Biochemist: The target is RecU, a Holliday junction resolvase from Staphylococcaceae. Its sequence: MAVRNVNTSNRGKWLEDAITACNRMYSLKGVAQIDKIATPMKPKSRSGQVIGAKYTEKSTVDFVGTLKGGRSIAFDTKQCKAPRMPLTNIKQHQIDYLTKVHELGGEAFLLILFTTENELYKLDISQLNVLGKELTRQSIPLQWFRDNLEPIRSGNGVIYDYLEGLVD

The starting minibinder: MPENRIGKPGELPKDAKKIFEADTVILYARLDGDFIHYFLYDREIKKAVADWYTPASEYPELAKLLQ

Predicted complex (target, then binder):
């Protein structure tokens, strides 16, 4: 989608918002209840006056929830303008949280949108952990995603059917 | 079922109603016969960047609200 490359102040949240719309539809259909975890905020002050708020570091990931049948799900979203996903975009606490969810038998992954190409991929945390050992630790190129994963398609009432294959 | 359109900007029908709203997108929907027709509206480019359908029977409570 060429129009997604128009630079605006809120473009960084586009994928999160689109996924939240998908999650609303999944909830209405009864296949999952998935909620966006708000980033904690502290008041900002100058000279004893509140002048705004600042985000604090999140100890979890962007989205957590429950799939029909009771299995837990947790994931983060990432947007990449360049045809690579930098590994530095993924914080260690995100990796640790997702790894623990996976070890407990839950679904844990990243959703990665290459915004110029308009391709969305689901990268399981287990795959990310293998890649982190095998790569130069800088980035995962888009070509790797194309060679190893299927792009997420629309379907089942959502623009990005990222739960395809995970729910009955 | 009518075909989904992803990545092609389009106009919102006048009868589409907001069913979800966030900072950068609005999800609209309308009844279209036996289907619900959805639009993902991009607030910054001011166009629907995707539209798709479900059978109205799959979402009966939403269909009632859209009547």
């Amino acid at each position: 989608m060429a129009v997604r490359n128009v630079n605006t102040s809120n473009r960084g949240k586009w994928l999160e918002d689109a996924i939240t719309a998908c999650n609303r539809m999944y909830s209405l259909k009864g296949v999952a209840q998935i909620d966006k975890i708000a980033t904690p905020m502290k008041p900002k002050s100058r000279s004893g006056q509140v002048i705004g708020a600042k985000y604090t570091e999140k100890s979890t990931v962007d989205f957590v929830g429950t799939l029909k049948g009771g299995r837990s799900i947790a994931f983060d979203t990432k947007q990449c303008k360049a045809p690579r996903m930098p590994l530095t975009n993924i914080k260690q606490h995100q990796i640790d949280y997702l790894t623990k969810v996976h070890e407990l038998g839950g679904e844990a992954f990243l959703l990665i949108l290459f915004t110029t190409e308009n391709e969305l991929y689901k990268l399981d945390i287990s795959q990310l952990n293998v890649l982190g050992k095998e790569l130069t630790r800088q980035s995962i190129p888009l070509q790797w995603f194309r060679d190893n994963l299927e792009p997420i398609r629309s379907g089942n009432g959502v623009i990005y059917d990222y739960l395809e294959g995970l729910v009955d | 079922m009518p075909e989904n359109r992803i990545g092609k900007p389009g106009e919102l029908p006048k009868d589409a109603k907001k069913i979800f709203e966030a900072d950068t997108v609005i999800l609209y929907a309308r009844l279209d016969g036996d289907f619900i027709h959805y639009f993902l509206y991009d607030r910054e480019i001011k166009k629907a960047v995707a539209d798709w359908y479900t059978p109205a029977s799959e979402y009966p409570e939403l269909a009632k609200l859209l009547q």

Where does it sit?

Structural biologist: Against a helical stretch of the target, from K13 to K29, and a loop spanning R153 to Y160. All structures and binding effects here are computed, with no binder made or tested.

Biochemist: How would you characterise binding with F20D/A22V/E58Q?

Structural biologist: Greatly impaired, by prediction, with no reliable placement. Binder F20 normally rests on target T20 and A21, A22 meets target D17, and E58 pairs with target K29. Replacing a ring with a charge may be costly, but no swap is isolated.

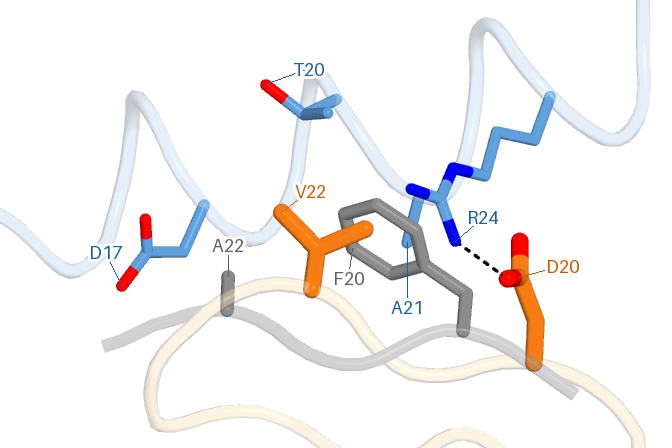
F20D/A22V near target D17, T20, A21 and R24, with old side chains gray, new ones orange and target residues blue. Here and below, any dashes link polar atoms that lie close in one sampled model; the text counts only contacts that most of the models share.

Biochemist: Suppose L31K were present. Would binding be poorer?

Structural biologist: No, it is predicted to be better, and this becomes the running best. Neither side chain at this strand position keeps touching the target, so contacts don't explain the gain.

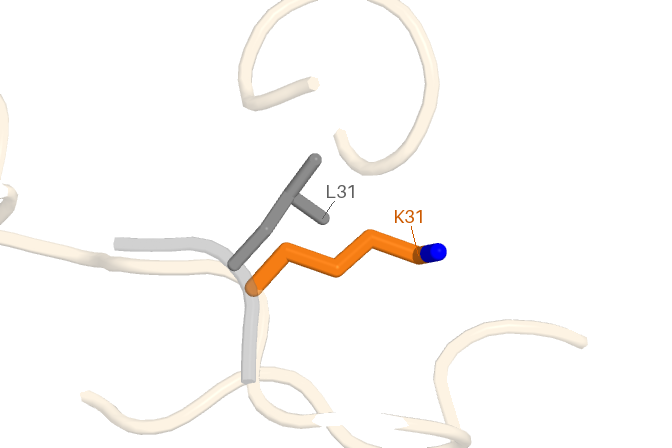
L31K, with no target residue close enough to draw.

Biochemist: Does V25N make a better binder?

Structural biologist: No, a far worse one in the prediction, without a dependable pose. Binder V25 lies on a strand against target W14 and D17. A polar amide probably suits that indole ring poorly.

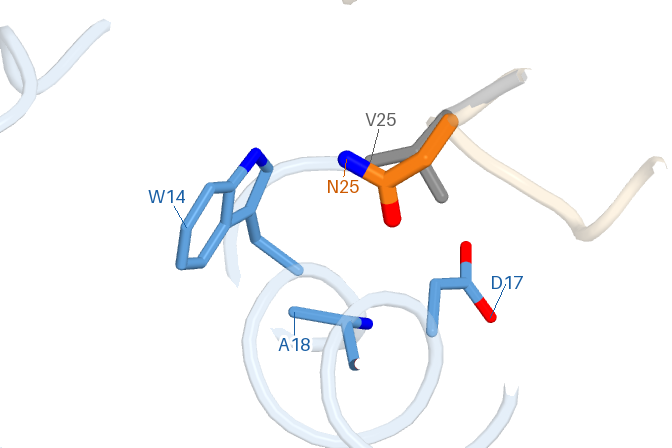
V25N laid onto the earlier pose, beside target W14, D17 and A18.

Biochemist: How does I6F fare?

Structural biologist: Predicted binding is essentially unchanged, so it isn't kept. In this binder loop, isoleucine grazes target M1, N118 and I159, while phenylalanine settles against target S154 and I159, to no evident benefit.

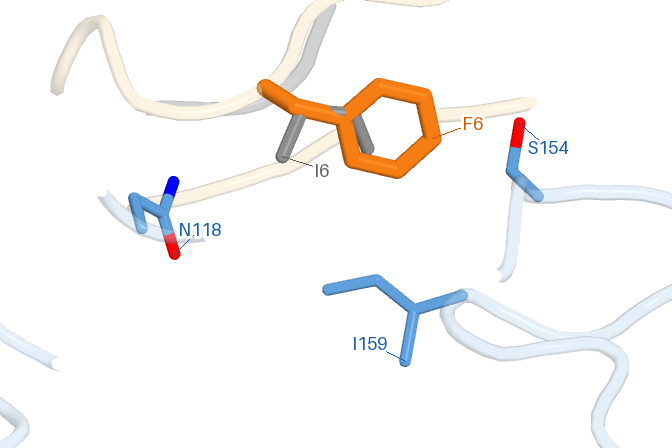
I6F with target N118, S154 and I159.

Biochemist: Would E3R/F35N/Y38F weaken binding?

Structural biologist: No, the prediction improves, and all three join the running best. Binder R3 now brushes target N118, position 35 stays off the interface, and F38 meets target M25 as tyrosine did. Binder T54 and Y59 gain contact with target G157. No one swap can be credited.

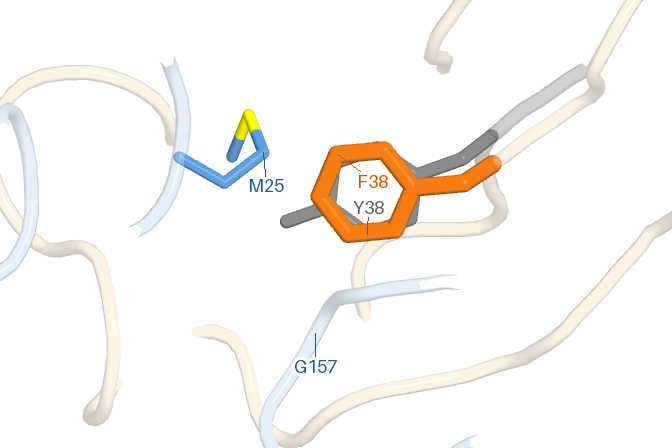
Y38F with target M25 and G157.

Biochemist: Is P2G an improvement?

Structural biologist: No, it is predicted to be about the same and is left out. The pose moves, but neither residue at this loop position holds a target contact.

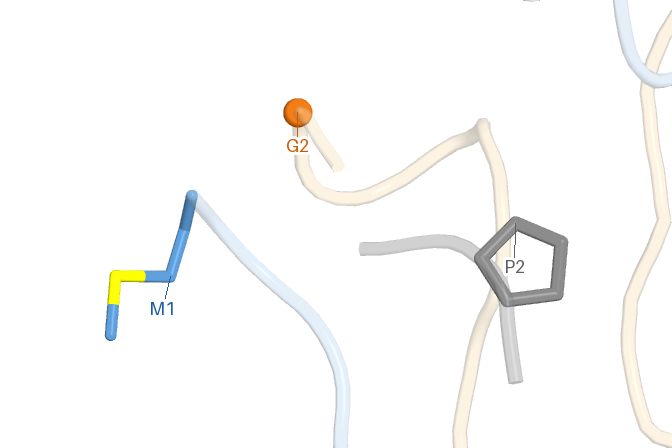
P2G near target M1, with the old binder laid onto the new pose.

Biochemist: What is the outcome of P2L/D23G/V25L?

Structural biologist: Impaired predicted binding, so the running best stands. Binder D23 has a salt bridge to target K13 and a backbone hydrogen bond to target D17; glycine loses both. As the pose shifts, L25 meets target D17 and A18 but leaves W14, and L2 skims target G155. Either the lost polar bonds or the lost ring contact could matter.

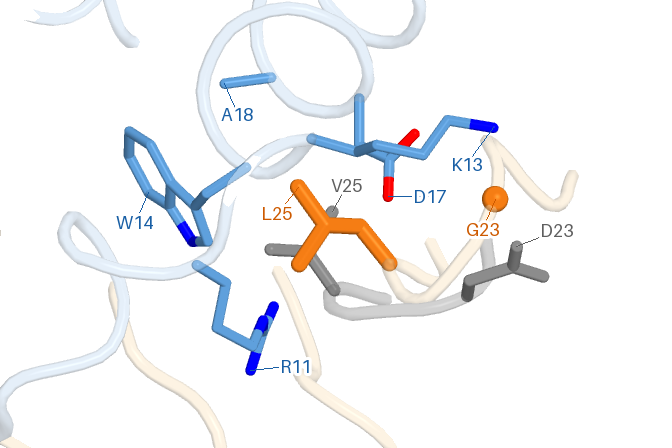
V25L and D23G with target R11, K13, W14, D17 and A18.

Biochemist: Suppose we had T24Y/T54L/E58Q. A poorer binder?

Structural biologist: Yes, a poorer one is predicted. Binder Y24 reaches target R11 and keeps its backbone bond to target D17, but loses threonine's other hydrogen bond there. L54 touches target G157 as before. Q58 forfeits the salt bridge to target K29, and the shifted pose separates binder D23 from target K13. Extra bulk apparently doesn't repay those pairings.

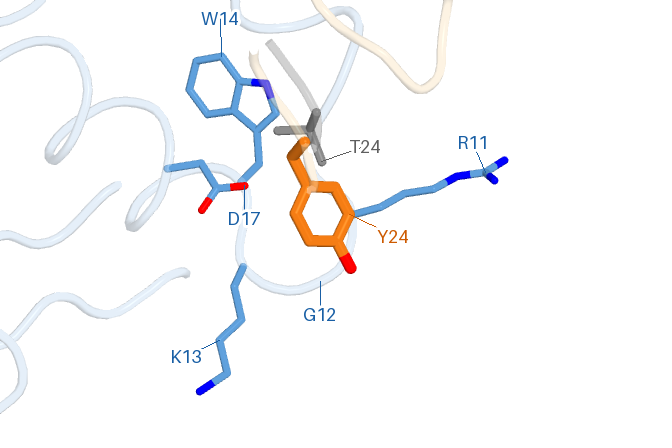
T24Y with target R11, G12, K13, W14 and D17.

Biochemist: Does R3M/D42E/W52F help?

Structural biologist: No, predicted binding is worse. Binder F52 still covers target G157, V158 and I159, but lacks the indole NH that bonds to the G157 backbone. E42 trades a hydrogen bond to target W14 for a salt bridge to target R11, and M3 loses a faint touch on target N118. The missing hydrogen bonds are plausible causes.

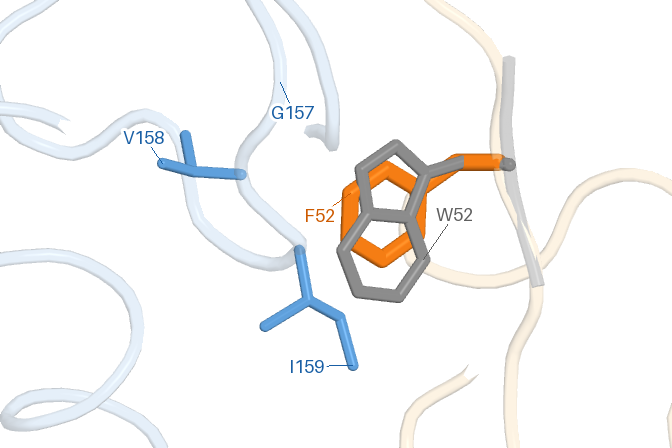
W52F with target G157, V158 and I159.

Biochemist: How would you describe R3Y?

Structural biologist: About unchanged in predicted binding, and not kept. The pose shifts, exchanging a glancing contact with target N118 for equally light ones with target M1, A2, R4 and S154.

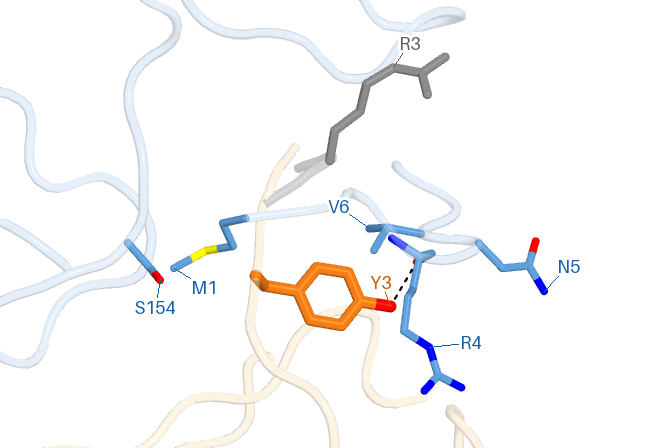
R3Y near target M1, R4, N5, V6 and S154, with the old binder laid onto the new pose.

Biochemist: Would P2G/I6F/G10R make binding poorer?

Structural biologist: No, better by prediction, and this is now the running best. Binder I6 has no stable contact by this stage, whereas in the new pose F6 nestles among target W14, N118, I159 and Y160, largely greasy company for a ring. Positions 2 and 10 stay off the interface. P2G and I6F were each neutral alone on earlier designs, so the gain may come from G10R or from the combination.

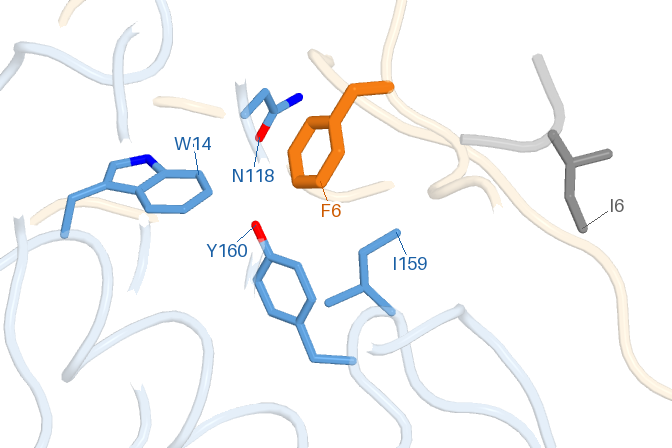
I6F with target W14, N118, I159 and Y160, the old binder laid onto the new pose.

Biochemist: Does N4L/R5Q/Y59G give a better binder?

Structural biologist: No, a much worse one is predicted. Binder Y59 spans target M25, L28, K29 and G157 and hydrogen-bonds to the N156 backbone; glycine does none of this. Q5 drops arginine's contacts with target S154 and I159, although L4 picks up both residues. That makes the tyrosine the likeliest loss, though it isn't isolated.

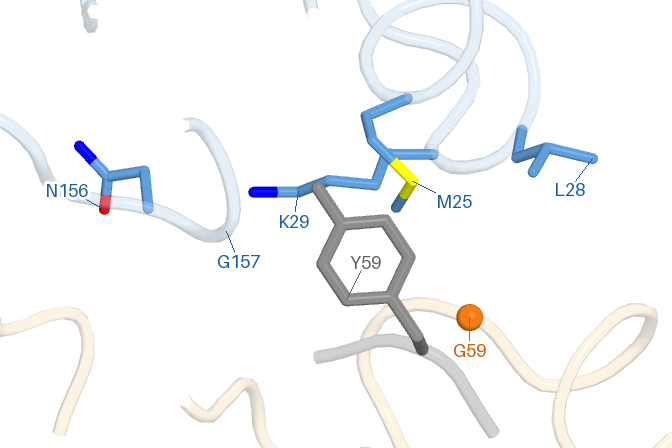
Y59G with target M25, L28, K29, N156 and G157.

Biochemist: Characterise binding with L40S/V49L/Y59P.

Structural biologist: Severely impaired in the prediction, with no trustworthy pose. In the running best, binder L40 leans on target W14, V49 on target V6, and Y59 links helix to loop. Serine and proline probably cannot replace those surfaces, though the blame can't be divided.

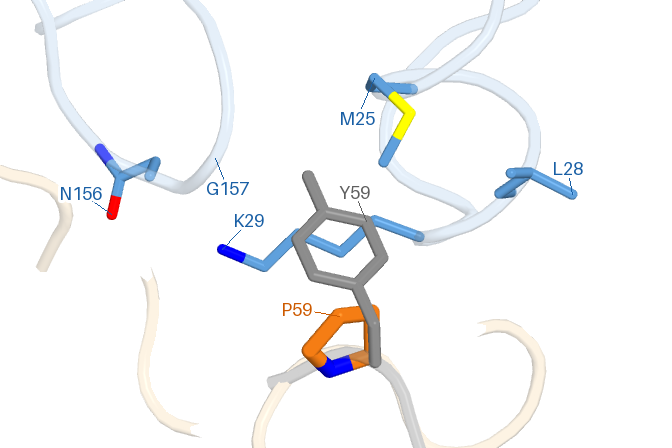
Y59P laid onto the earlier pose, with target M25, L28, K29, N156 and G157.

Biochemist: Suppose N4R/I45T/V49I were present. Would binding suffer?

Structural biologist: Yes, badly, as modelled. Binder I49 meets target W14 instead of V6, the pose shifts, and binder F6 loses target W14 and Y160. R4 gives up a light touch on target N118, and position 45 has no steady contact either way. The larger residue at 49 may crowd F6 out.

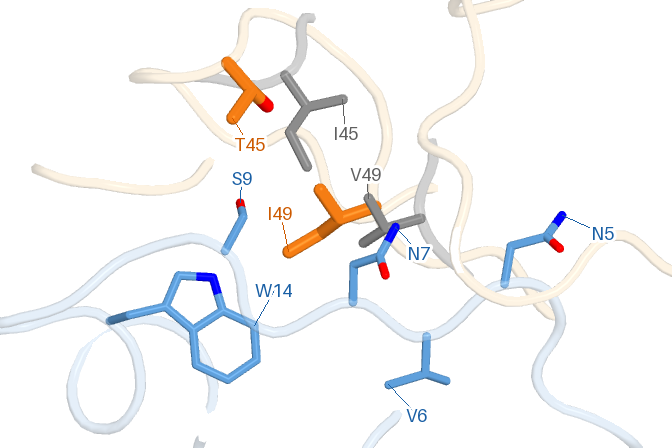
V49I and I45T with target N5, V6, N7, S9 and W14.

Biochemist: Does G2I/I19Y/F20S improve the binder?

Structural biologist: No, it is predicted to be far worse. Binder S20 keeps target R24 but abandons T20 and A21. Y19 gains target M25, L28 and a backbone hydrogen bond to R24, while position 2 stays clear. Both variants lacking F20 fare very badly, suggesting its ring matters, though each carries other swaps.

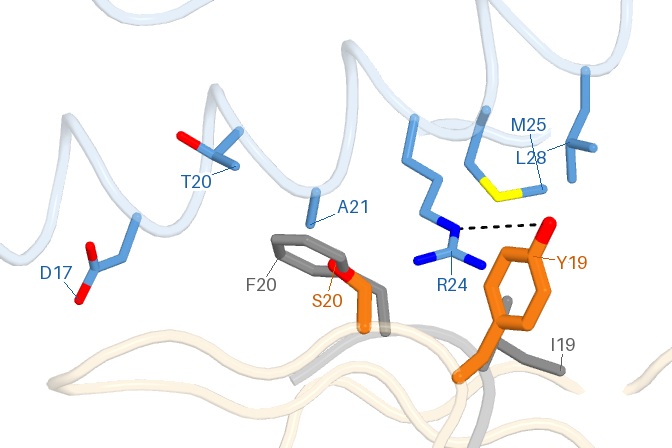
F20S and I19Y with target D17, T20, A21, R24, M25 and L28.

Biochemist: What is the effect of L40Y?

Structural biologist: Predicted binding is sharply impaired. Tyrosine keeps target W14, adds A18 and I159, and hydrogen-bonds to the A18 backbone, yet binder D42 loses its bond to target W14. The ring is probably too large here, despite its added contacts.

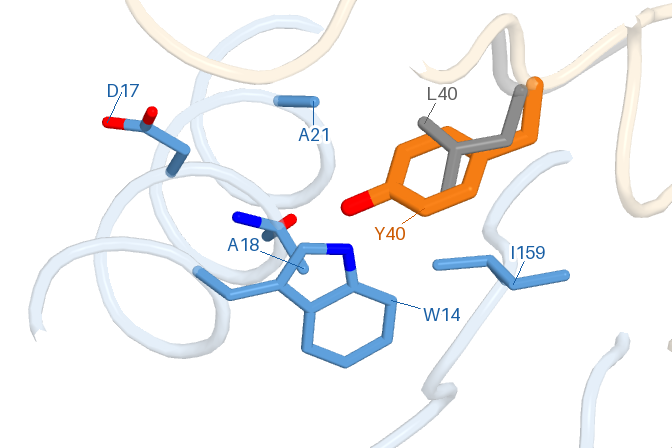
L40Y with target W14, D17, A18, A21 and I159.

Biochemist: Which design is best overall?

Structural biologist: The one carrying P2G/E3R/I6F/G10R/L31K/F35N/Y38F, predicted to bind far better than the start, with a confidently modelled interface: MGRNRFGKPRELPKDAKKIFEADTVILYARKDGDNIHFFLYDREIKKAVADWYTPASEYPELAKLLQ

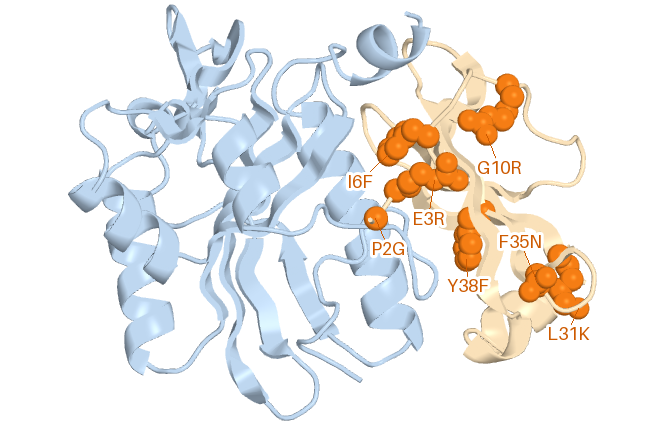
The whole final complex, target pale blue and binder pale orange, with side chains differing from the start as orange spheres.

Biochemist: So what does this target want from a binder?

Structural biologist: The predictions favor modest aliphatic residues around target W14, namely binder V25 and L40, with V49 nearby. They favor aromatics elsewhere: binder F20 on the helix, F6 between target W14 and Y160, W52 along the loop, and Y59 joining helix and loop, the last two also bonding to target backbone. Polar partners complete the fit: binder D23 with target K13, T24 with D17, D42 with W14, and E58 with K29.

The clearest things to avoid are asparagine at binder position 25 and tyrosine at 40, each predicted to be very harmful alone. Combined swaps also argue against removing the rings at 20 and 59, enlarging 49, or giving up those polar pairings for extra contact.